Fitting a minibinder to a ClbS/DfsB family protein

The binder covers one face of a long target helix, where methionine, valine, leucine and alanine form a nonpolar strip bordered by glutamates. The target is a ClbS/DfsB family four-helix bundle protein from Chloroflexota, and the binder is a helical miniprotein of 87 residues.

Target sequence: MTKESLLQTLQAERVAWDRLLTEVGEARMGLPVLADGWSVADVIAHVSWYEREATGILRERALRGSPWWALPHAQRNAHIHAQNQGRALAEILMEAEVAYAALLAALEAVTDDDLMDATRFAEMPASWQPWQVVAENSYEHYRQHAQEIRAHLL

Starting binder: MERLLEYVEEFKERLREFVSLPDVGKEDVAEVLKEWPELEKELEKFSEKSGINVIAFLYKMVKFVRNGGKVEKAIEFLRQFAEAASQ

Structure prediction before any mutation:
Amino acid sequence: MTKESLLQTLQAERVAWDRLLTEVGEARMGLPVLADGWSVADVIAHVSWYEREATGILRERALRGSPWWALPHAQRNAHIHAQNQGRALAEILMEAEVAYAALLAALEAVTDDDLMDATRFAEMPASWQPWQVVAENSYEHYRQHAQEIRAHLL
Amino acid sequence: MERLLEYVEEFKERLREFVSLPDVGKEDVAEVLKEWPELEKELEKFSEKSGINVIAFLYKMVKFVRNGGKVEKAIEFLRQFAEAASQ
């Protein structure tokens, strides 16, 4: 994977994600109609949390982040969900734009070699590839949640 | 970076005036940016490099404030966006 190819994929997947959110429409984003009573707004904030974590990893050159990474996946997502309760939709949407912009900027600042070499990141297992950490915490998340949103709302 | 942040502070006062008007669209946001051609150029370069539509982002800031968001929070988001743009 090259930096250019990763960026192209991320940008294309983000366009698809934004198009889906436009199709949902803001009026329906607060409805608790997804799995476990989540709303589309909850999903948007959840996606932003993972983008910020990926951005932090790239900026710090270290697999360091929230202490919630030590939790089982379901518990981590429950904490993220609880943290986002009571937030206004408009704030969640603005945060989503900022989180994505920060991720793109962080990717611009790293090299092809950085994205292929886990040893350039403190505490990252040597068997990992840093570009996969980015993908799993960004556009693979968009794709996964897009499937759920279409199944329940569209 | 320092120059972009200076423009953010200048834009803050225009944003306050701009948000107080009843019928603001993306075209109105774009027209205000023409008052700062060097800022407009920097944001255009970021848009080309990133694929992010800066005018749409600024318009969403207007909507945020109109829907009850605080102007200071909107400016905080703009500052974070500008920092990302200057990387």

Every structure here is a model, and every verdict on binding is a prediction drawn from it, with nothing measured. Each round alters the running best, which at first is the starting binder. Residues belong to the binder unless marked as the target's.

Round 1. If a variant with E40->A, S50->T, K60->Y and F77->Y were built, would it beat the starting design at binding the target?

Result: Most likely yes, by a large predicted margin. On helix 5, Y77 keeps the old ring's packing against target E91, M94 and E95, leaves target V98, and adds hydrogen bonds to target R87 and E91. Tyrosine's hydroxyl plausibly suits this charged rim. On helix 4, Y60 trades a salt bridge with target E97 for packing against target L93. On helix 3, T50 exchanges a backbone hydrogen bond to target Q11 for contact with target L104, while position 40 stays off the interface.

No single substitution can take the credit, and all four carry forward into the new running best.

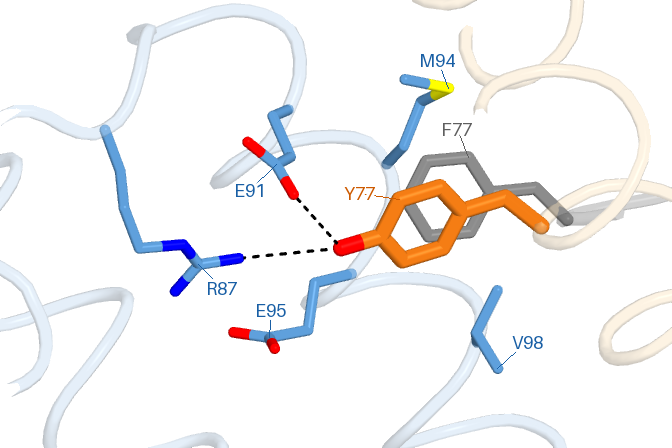
F77->Y beside target R87, E91, M94, E95 and V98, with the old side chain gray, the new one orange and target residues blue. These views use one predicted model apiece and draw its polar contacts as dashes; the text follows the consensus of the predictions, so the two can differ.

Round 2. How do F57->L, K63->E, Y77->R and F81->G affect the thermodynamic favourability of binding?

Result: It is predicted to fall sharply. The variant has no reliable placement on the target, so only the old contacts offer clues. F57 on helix 4 and Y77 and F81 on helix 5 together cover the strip from target E91 to A101, and all three rings disappear. K63->E also puts a negative charge where lysine pairs with target E26.

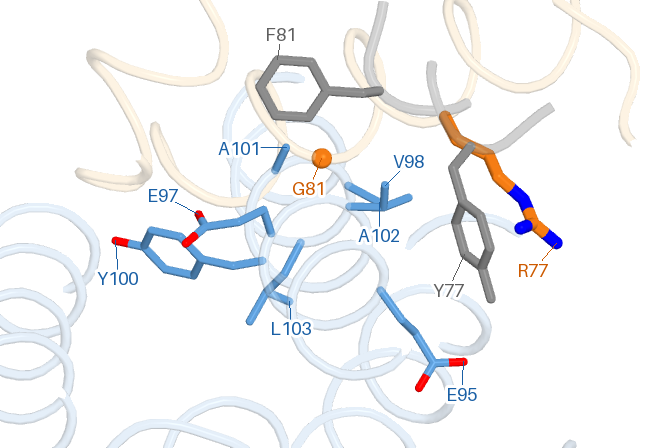
Y77->R and F81->G laid onto the earlier pose, near target E95, E97, V98 and A101.

Round 3. Do K49->A, T50->G, Q80->L and A84->F sacrifice binding strength?

Result: Yes, much of the predicted strength is lost. On helix 3, position 49 shifts from grazing target Q11 to grazing target V15, and G50 replaces packing against target L104 with a backbone hydrogen bond to target Y100. On helix 5, position 80 still only brushes target V98. F84 keeps alanine's contacts with target A101 and A102 and adds target V98 and A105, while F57 loses target V98. The new ring may prop the helices apart, or glycine may loosen helix 3.

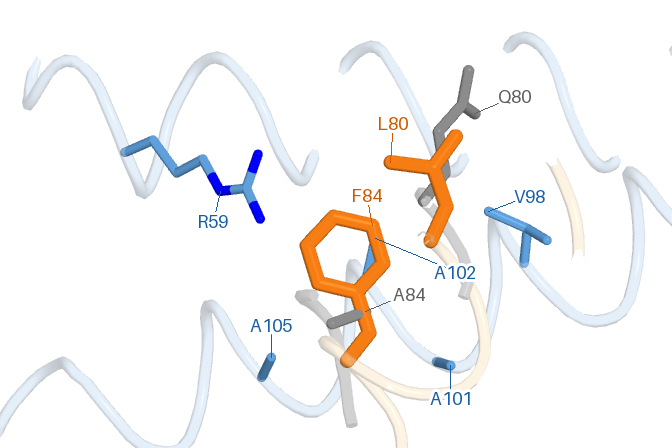
A84->F and Q80->L with target V98, A101, A102 and A105.

Round 4. Would a binder carrying M61->A and A84->N outdo the running best?

Result: Probably not; it is expected to fall far short. No dependable pose emerges. In the running best, M61 on helix 4 rests against target M94, and A84 fits against target A101 and A102. A larger, polar asparagine may sit badly on that flat, nonpolar patch, though this round cannot separate the two substitutions.

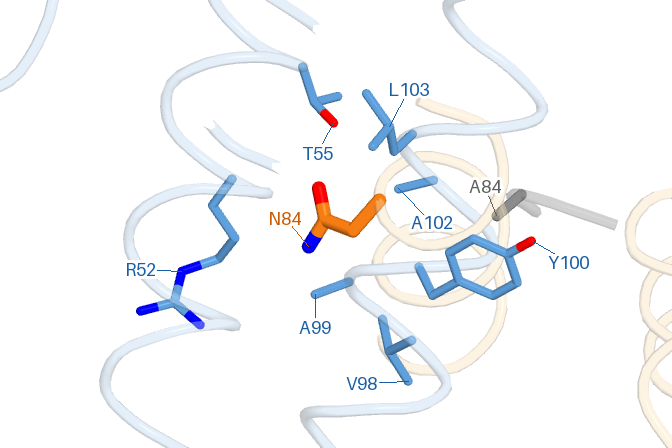
A84->N superimposed on the earlier pose, among target V98, A99, Y100 and A102.

Round 5. What happens to the favourability of binding with F57->Y, F64->L, F81->Y and Q87->Y?

Result: It drops steeply in the prediction, and the binder's position becomes uncertain. F57 and F81 both lie over target E97 and V98, where added hydroxyls might be buried without partners. The variant also removes the F64 ring on helix 4 from target E91 and M94 and enlarges the terminal Q87 beside target A105, so the cause may be shared.

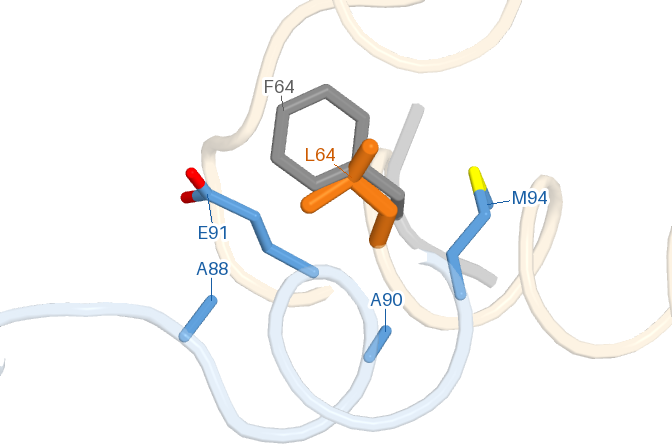
F64->L with target A88, A90, E91 and M94.

Round 6. Is binding strength sacrificed by F57->W and Q80->I?

Result: Yes, heavily, according to the model, which finds no convincing arrangement for the pair. Q80 only skims target V98, whereas F57 sits centrally against target M94, E97 and V98. Crowding by the larger tryptophan ring is therefore a reasonable guess.

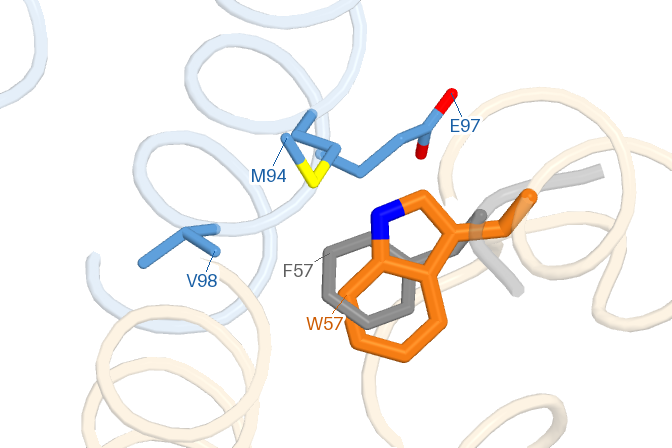
F57->W overlaid on the earlier pose, facing target M94, E97 and V98.

Round 7. Assuming the K63->L and F81->N variant were made, would it bind better than the running best?

Result: Probably not; its predicted binding is far weaker, and its contacts cannot be assigned with confidence. Leucine cannot keep the salt bridge from K63 on helix 4 to target E26. Asparagine offers a small polar amide where F81 spreads a ring across target E97, V98 and A101. Either loss could matter.

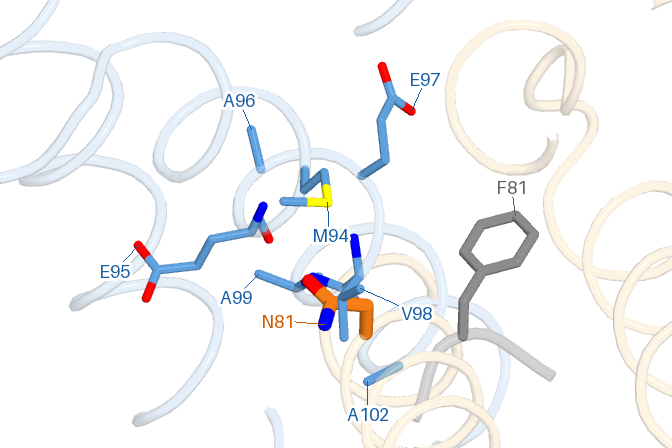
F81->N placed on the earlier pose, near target M94, E97, V98 and A102.

Round 8. How does the favourability of binding respond to Y77->L and Q87->Y?

Result: Computed favourability goes down a long way. L77 still touches target M94 and E95 but loses the hydrogen bonds to target R87 and E91. At the binder's tip, Y87 keeps target A105 and also reaches target E108. The pattern suggests that nonpolar packing alone does not replace tyrosine at 77, although the terminal change may contribute.

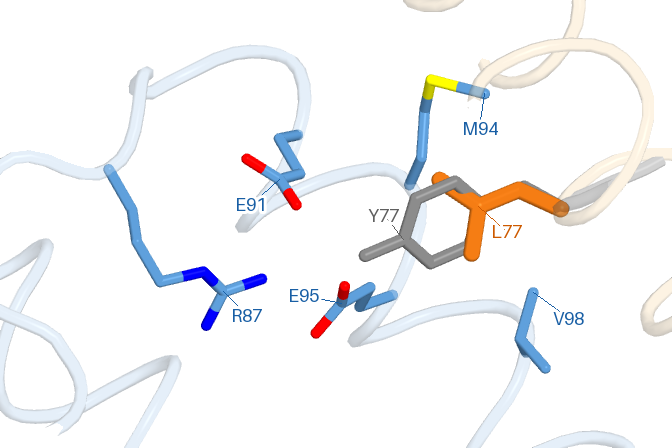
Y77->L beside target R87, E91, M94, E95 and V98.

Round 9. Do F57->E, Y60->L, F64->N and F81->W cost binding strength?

Result: Yes, the predicted cost is large, and the model cannot settle on a complex. The four original rings cover target L93, M94, V98 and their neighbours. Glutamate at 57 would bring a negative charge onto nonpolar surface next to target E97. Positions 60 and 64 lose their broad faces, and tryptophan may be too bulky at 81.

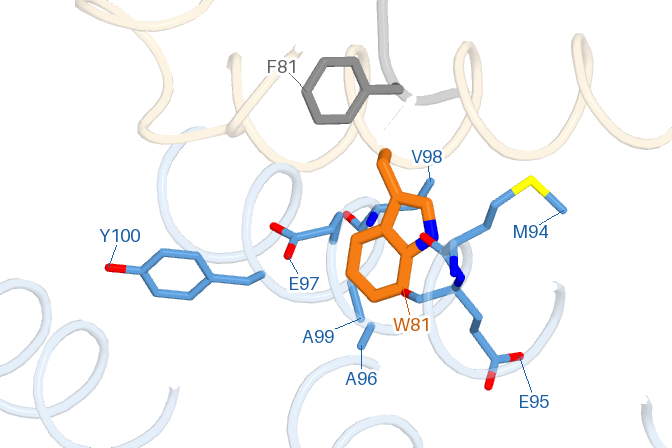
F81->W laid onto the earlier pose, alongside target M94, E97, V98 and Y100.

Round 10. Would a design with K73->I and F81->M hold the target more tightly than the running best?

Result: Probably not; it is predicted to trail badly, with no trustworthy pose. K73 on helix 5 forms a salt bridge with target E91, which isoleucine cannot do. Methionine keeps position 81 nonpolar, but a flexible chain may cover target V98 and A101 less well than a flat ring.

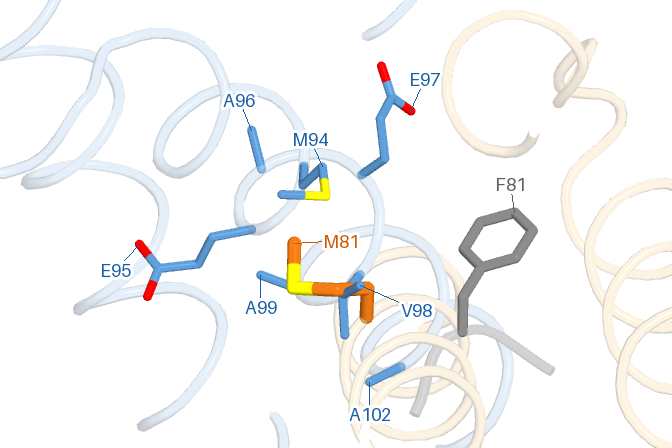
F81->M superimposed on the earlier pose, near target M94, E97, V98 and A102.

Round 11. How is the favourability of binding affected by I52->V and F57->I?

Result: It goes down in the prediction. In the loop before helix 4, the shorter V52 retains target Y100 and A101. I57 keeps target E97 and V98 but no longer reaches target M94, and F81 and A84 also lose some packing. New hydrogen bonds from N53 to target E97, involving the backbone, and from Y60 to target E26 apparently fail to make up for a looser centre.

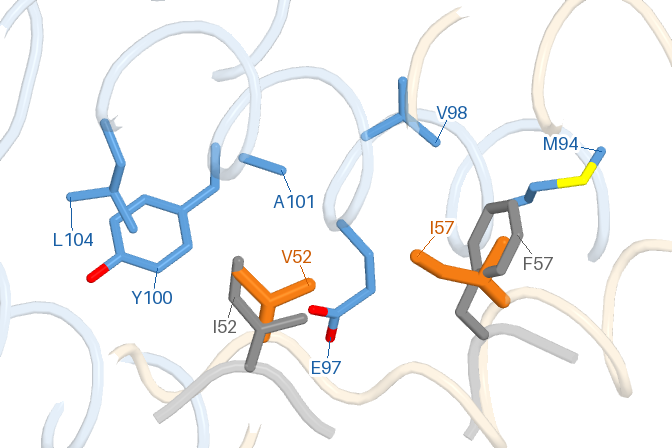
I52->V and F57->I with target M94, E97, V98, Y100 and A101.

Round 12. Does combining M61->L, F64->H, K73->R and Y77->G give up binding strength?

Result: Yes, modelled strength falls greatly, and the docking is unresolved. All four original residues gather around target E91 and M94. Glycine erases the packing and hydrogen bonds of Y77 and may destabilize helix 5. That makes it the leading suspect, though the milder changes are not cleared.

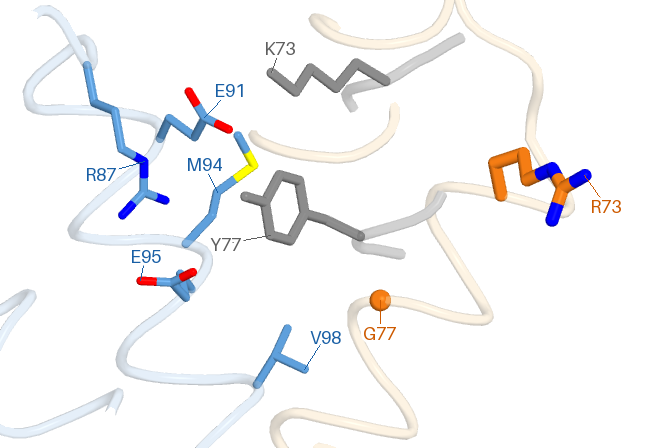
Y77->G and K73->R overlaid on the earlier pose, with target R87, E91, M94 and E95.

Round 13. If F18->L and K49->R were built in, would the variant beat the running best?

Result: Most likely yes; predicted binding improves. Where K49 only grazes target Q11, R49 makes a backbone hydrogen bond to it, which may steady this edge of the interface. Position 18 on helix 1 has no lasting target contact before or after, so any effect there is presumably through the binder's own fold. Their shares are unknown, and both carry forward into the new running best.

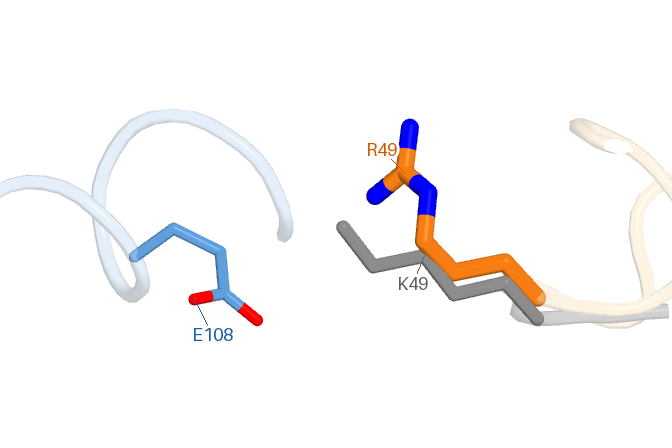
K49->R shown with target E108.

Round 14. What do S20->K and M61->A do to the favourability of binding?

Result: It is predicted to stay about the same, and neither substitution is kept. Position 20 on helix 1 remains off the interface. A61 only brushes target M94, where methionine packs against it, so that contact appears dispensable, perhaps because F57, F64 and Y77 also surround it. This points toward A84->N as the trouble in round 4, although the backgrounds differ.

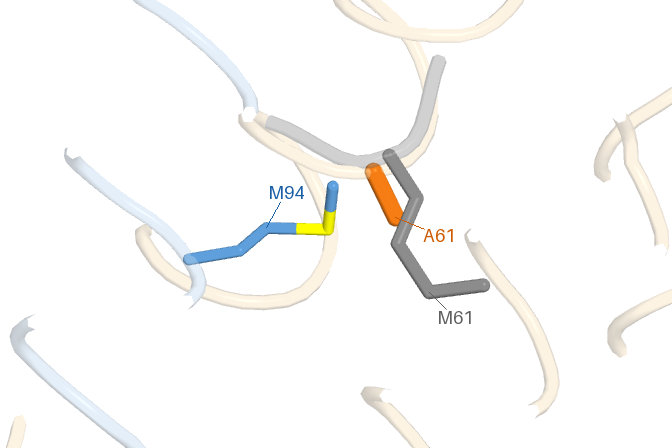
M61->A next to target M94.

Round 15. Do M61->A and F81->L sacrifice binding strength?

Result: Yes, predicted strength declines. A61 again all but loses target M94. L81 holds only target V98, giving up the ring's contacts with target E97 and A101. Since M61->A is tolerated in round 14, leucine's shorter reach is the likelier cause.

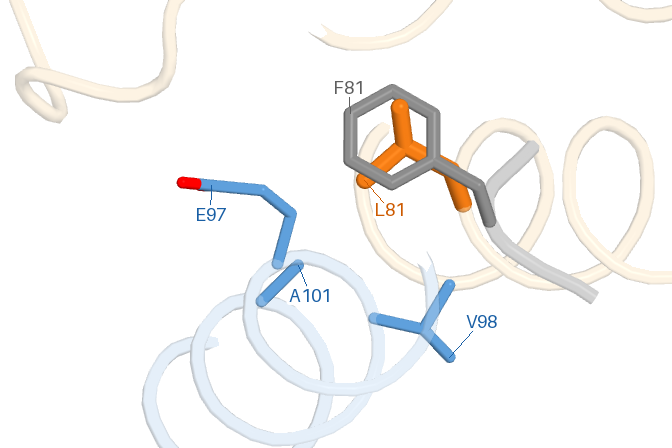
F81->L with target E97, V98 and A101.

Round 16. Would a variant with A40->L and Y60->R surpass the running best at binding?

Result: Probably not; it is expected to be far weaker. Position 40 still makes no steady contact. R60 keeps tyrosine's packing against target L93 and adds a salt bridge with target E97. The contacts do not explain this loss, and an added salt bridge is evidently no guarantee of a gain.

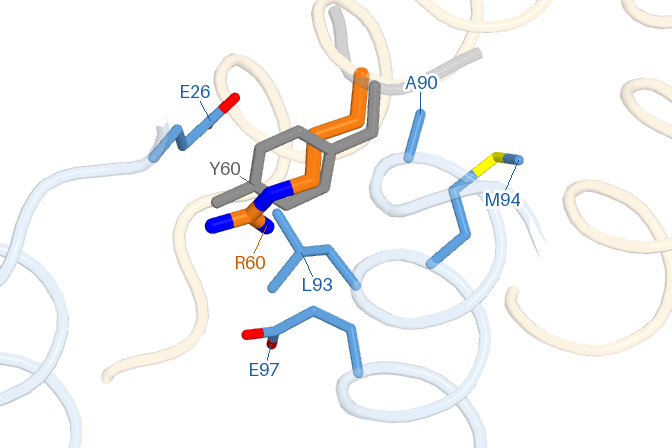
Y60->R among target E26, A90, L93, M94 and E97.

Round 17. How do I52->N, F57->Y, F64->L and F81->Y change the favourability of binding?

Result: It is computed to drop sharply, with no credible bound arrangement. Three substitutions repeat those of round 5, with the same outcome, which strengthens the case against that trio without singling out a member. Asparagine also puts a polar group where I52 meets target Y100 and A101.

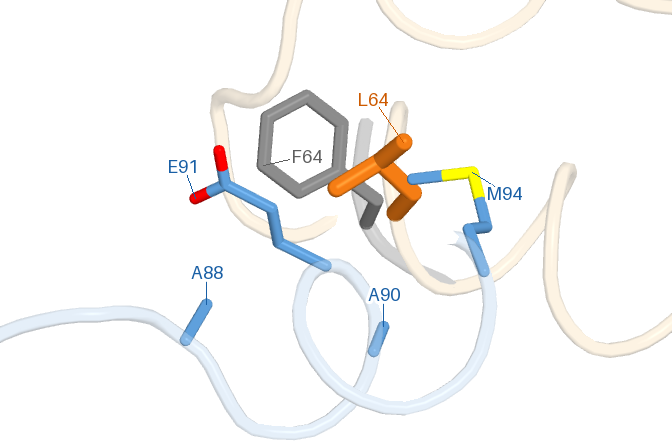
F64->L placed on the earlier pose, beside target A88, A90, E91 and M94.

The best design overall comes from round 13 and carries F18->L, E40->A, K49->R, S50->T, K60->Y and F77->Y. Its interface is modelled with confidence, and it is predicted to bind far better than the start.

Final binder: MERLLEYVEEFKERLRELVSLPDVGKEDVAEVLKEWPELAKELEKFSERTGINVIAFLYYMVKFVRNGGKVEKAIEYLRQFAEAASQ

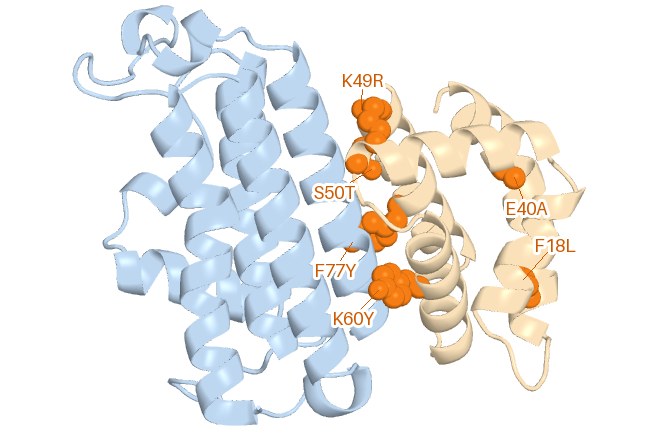
The whole final complex, with the target pale blue, the binder pale orange and side chains that differ from the start as orange spheres.

The predictions favour an aromatic centre over the target's nonpolar strip, with phenylalanines at 57, 64 and 81 together covering target M94, V98 and A101. At the rim they favour tyrosine at 77, which both packs and hydrogen bonds near target R87 and E91, and lysines at 63 and 73 opposite target E26 and E91. The preferred design also has Y60 against target L93, I52 against target Y100 and A101, T50 against target L104, R49 by target Q11, and a small alanine at 84 facing the target's alanines. M61 appears to matter less.

The changes to avoid are those that shrink, enlarge or add polarity to the central phenylalanines, strip the ring and hydroxyl from 77, add bulk at 84, or put glycine into the contacting helices. Because every round combines substitutions, these preferences are firmer as a pattern than at any single position.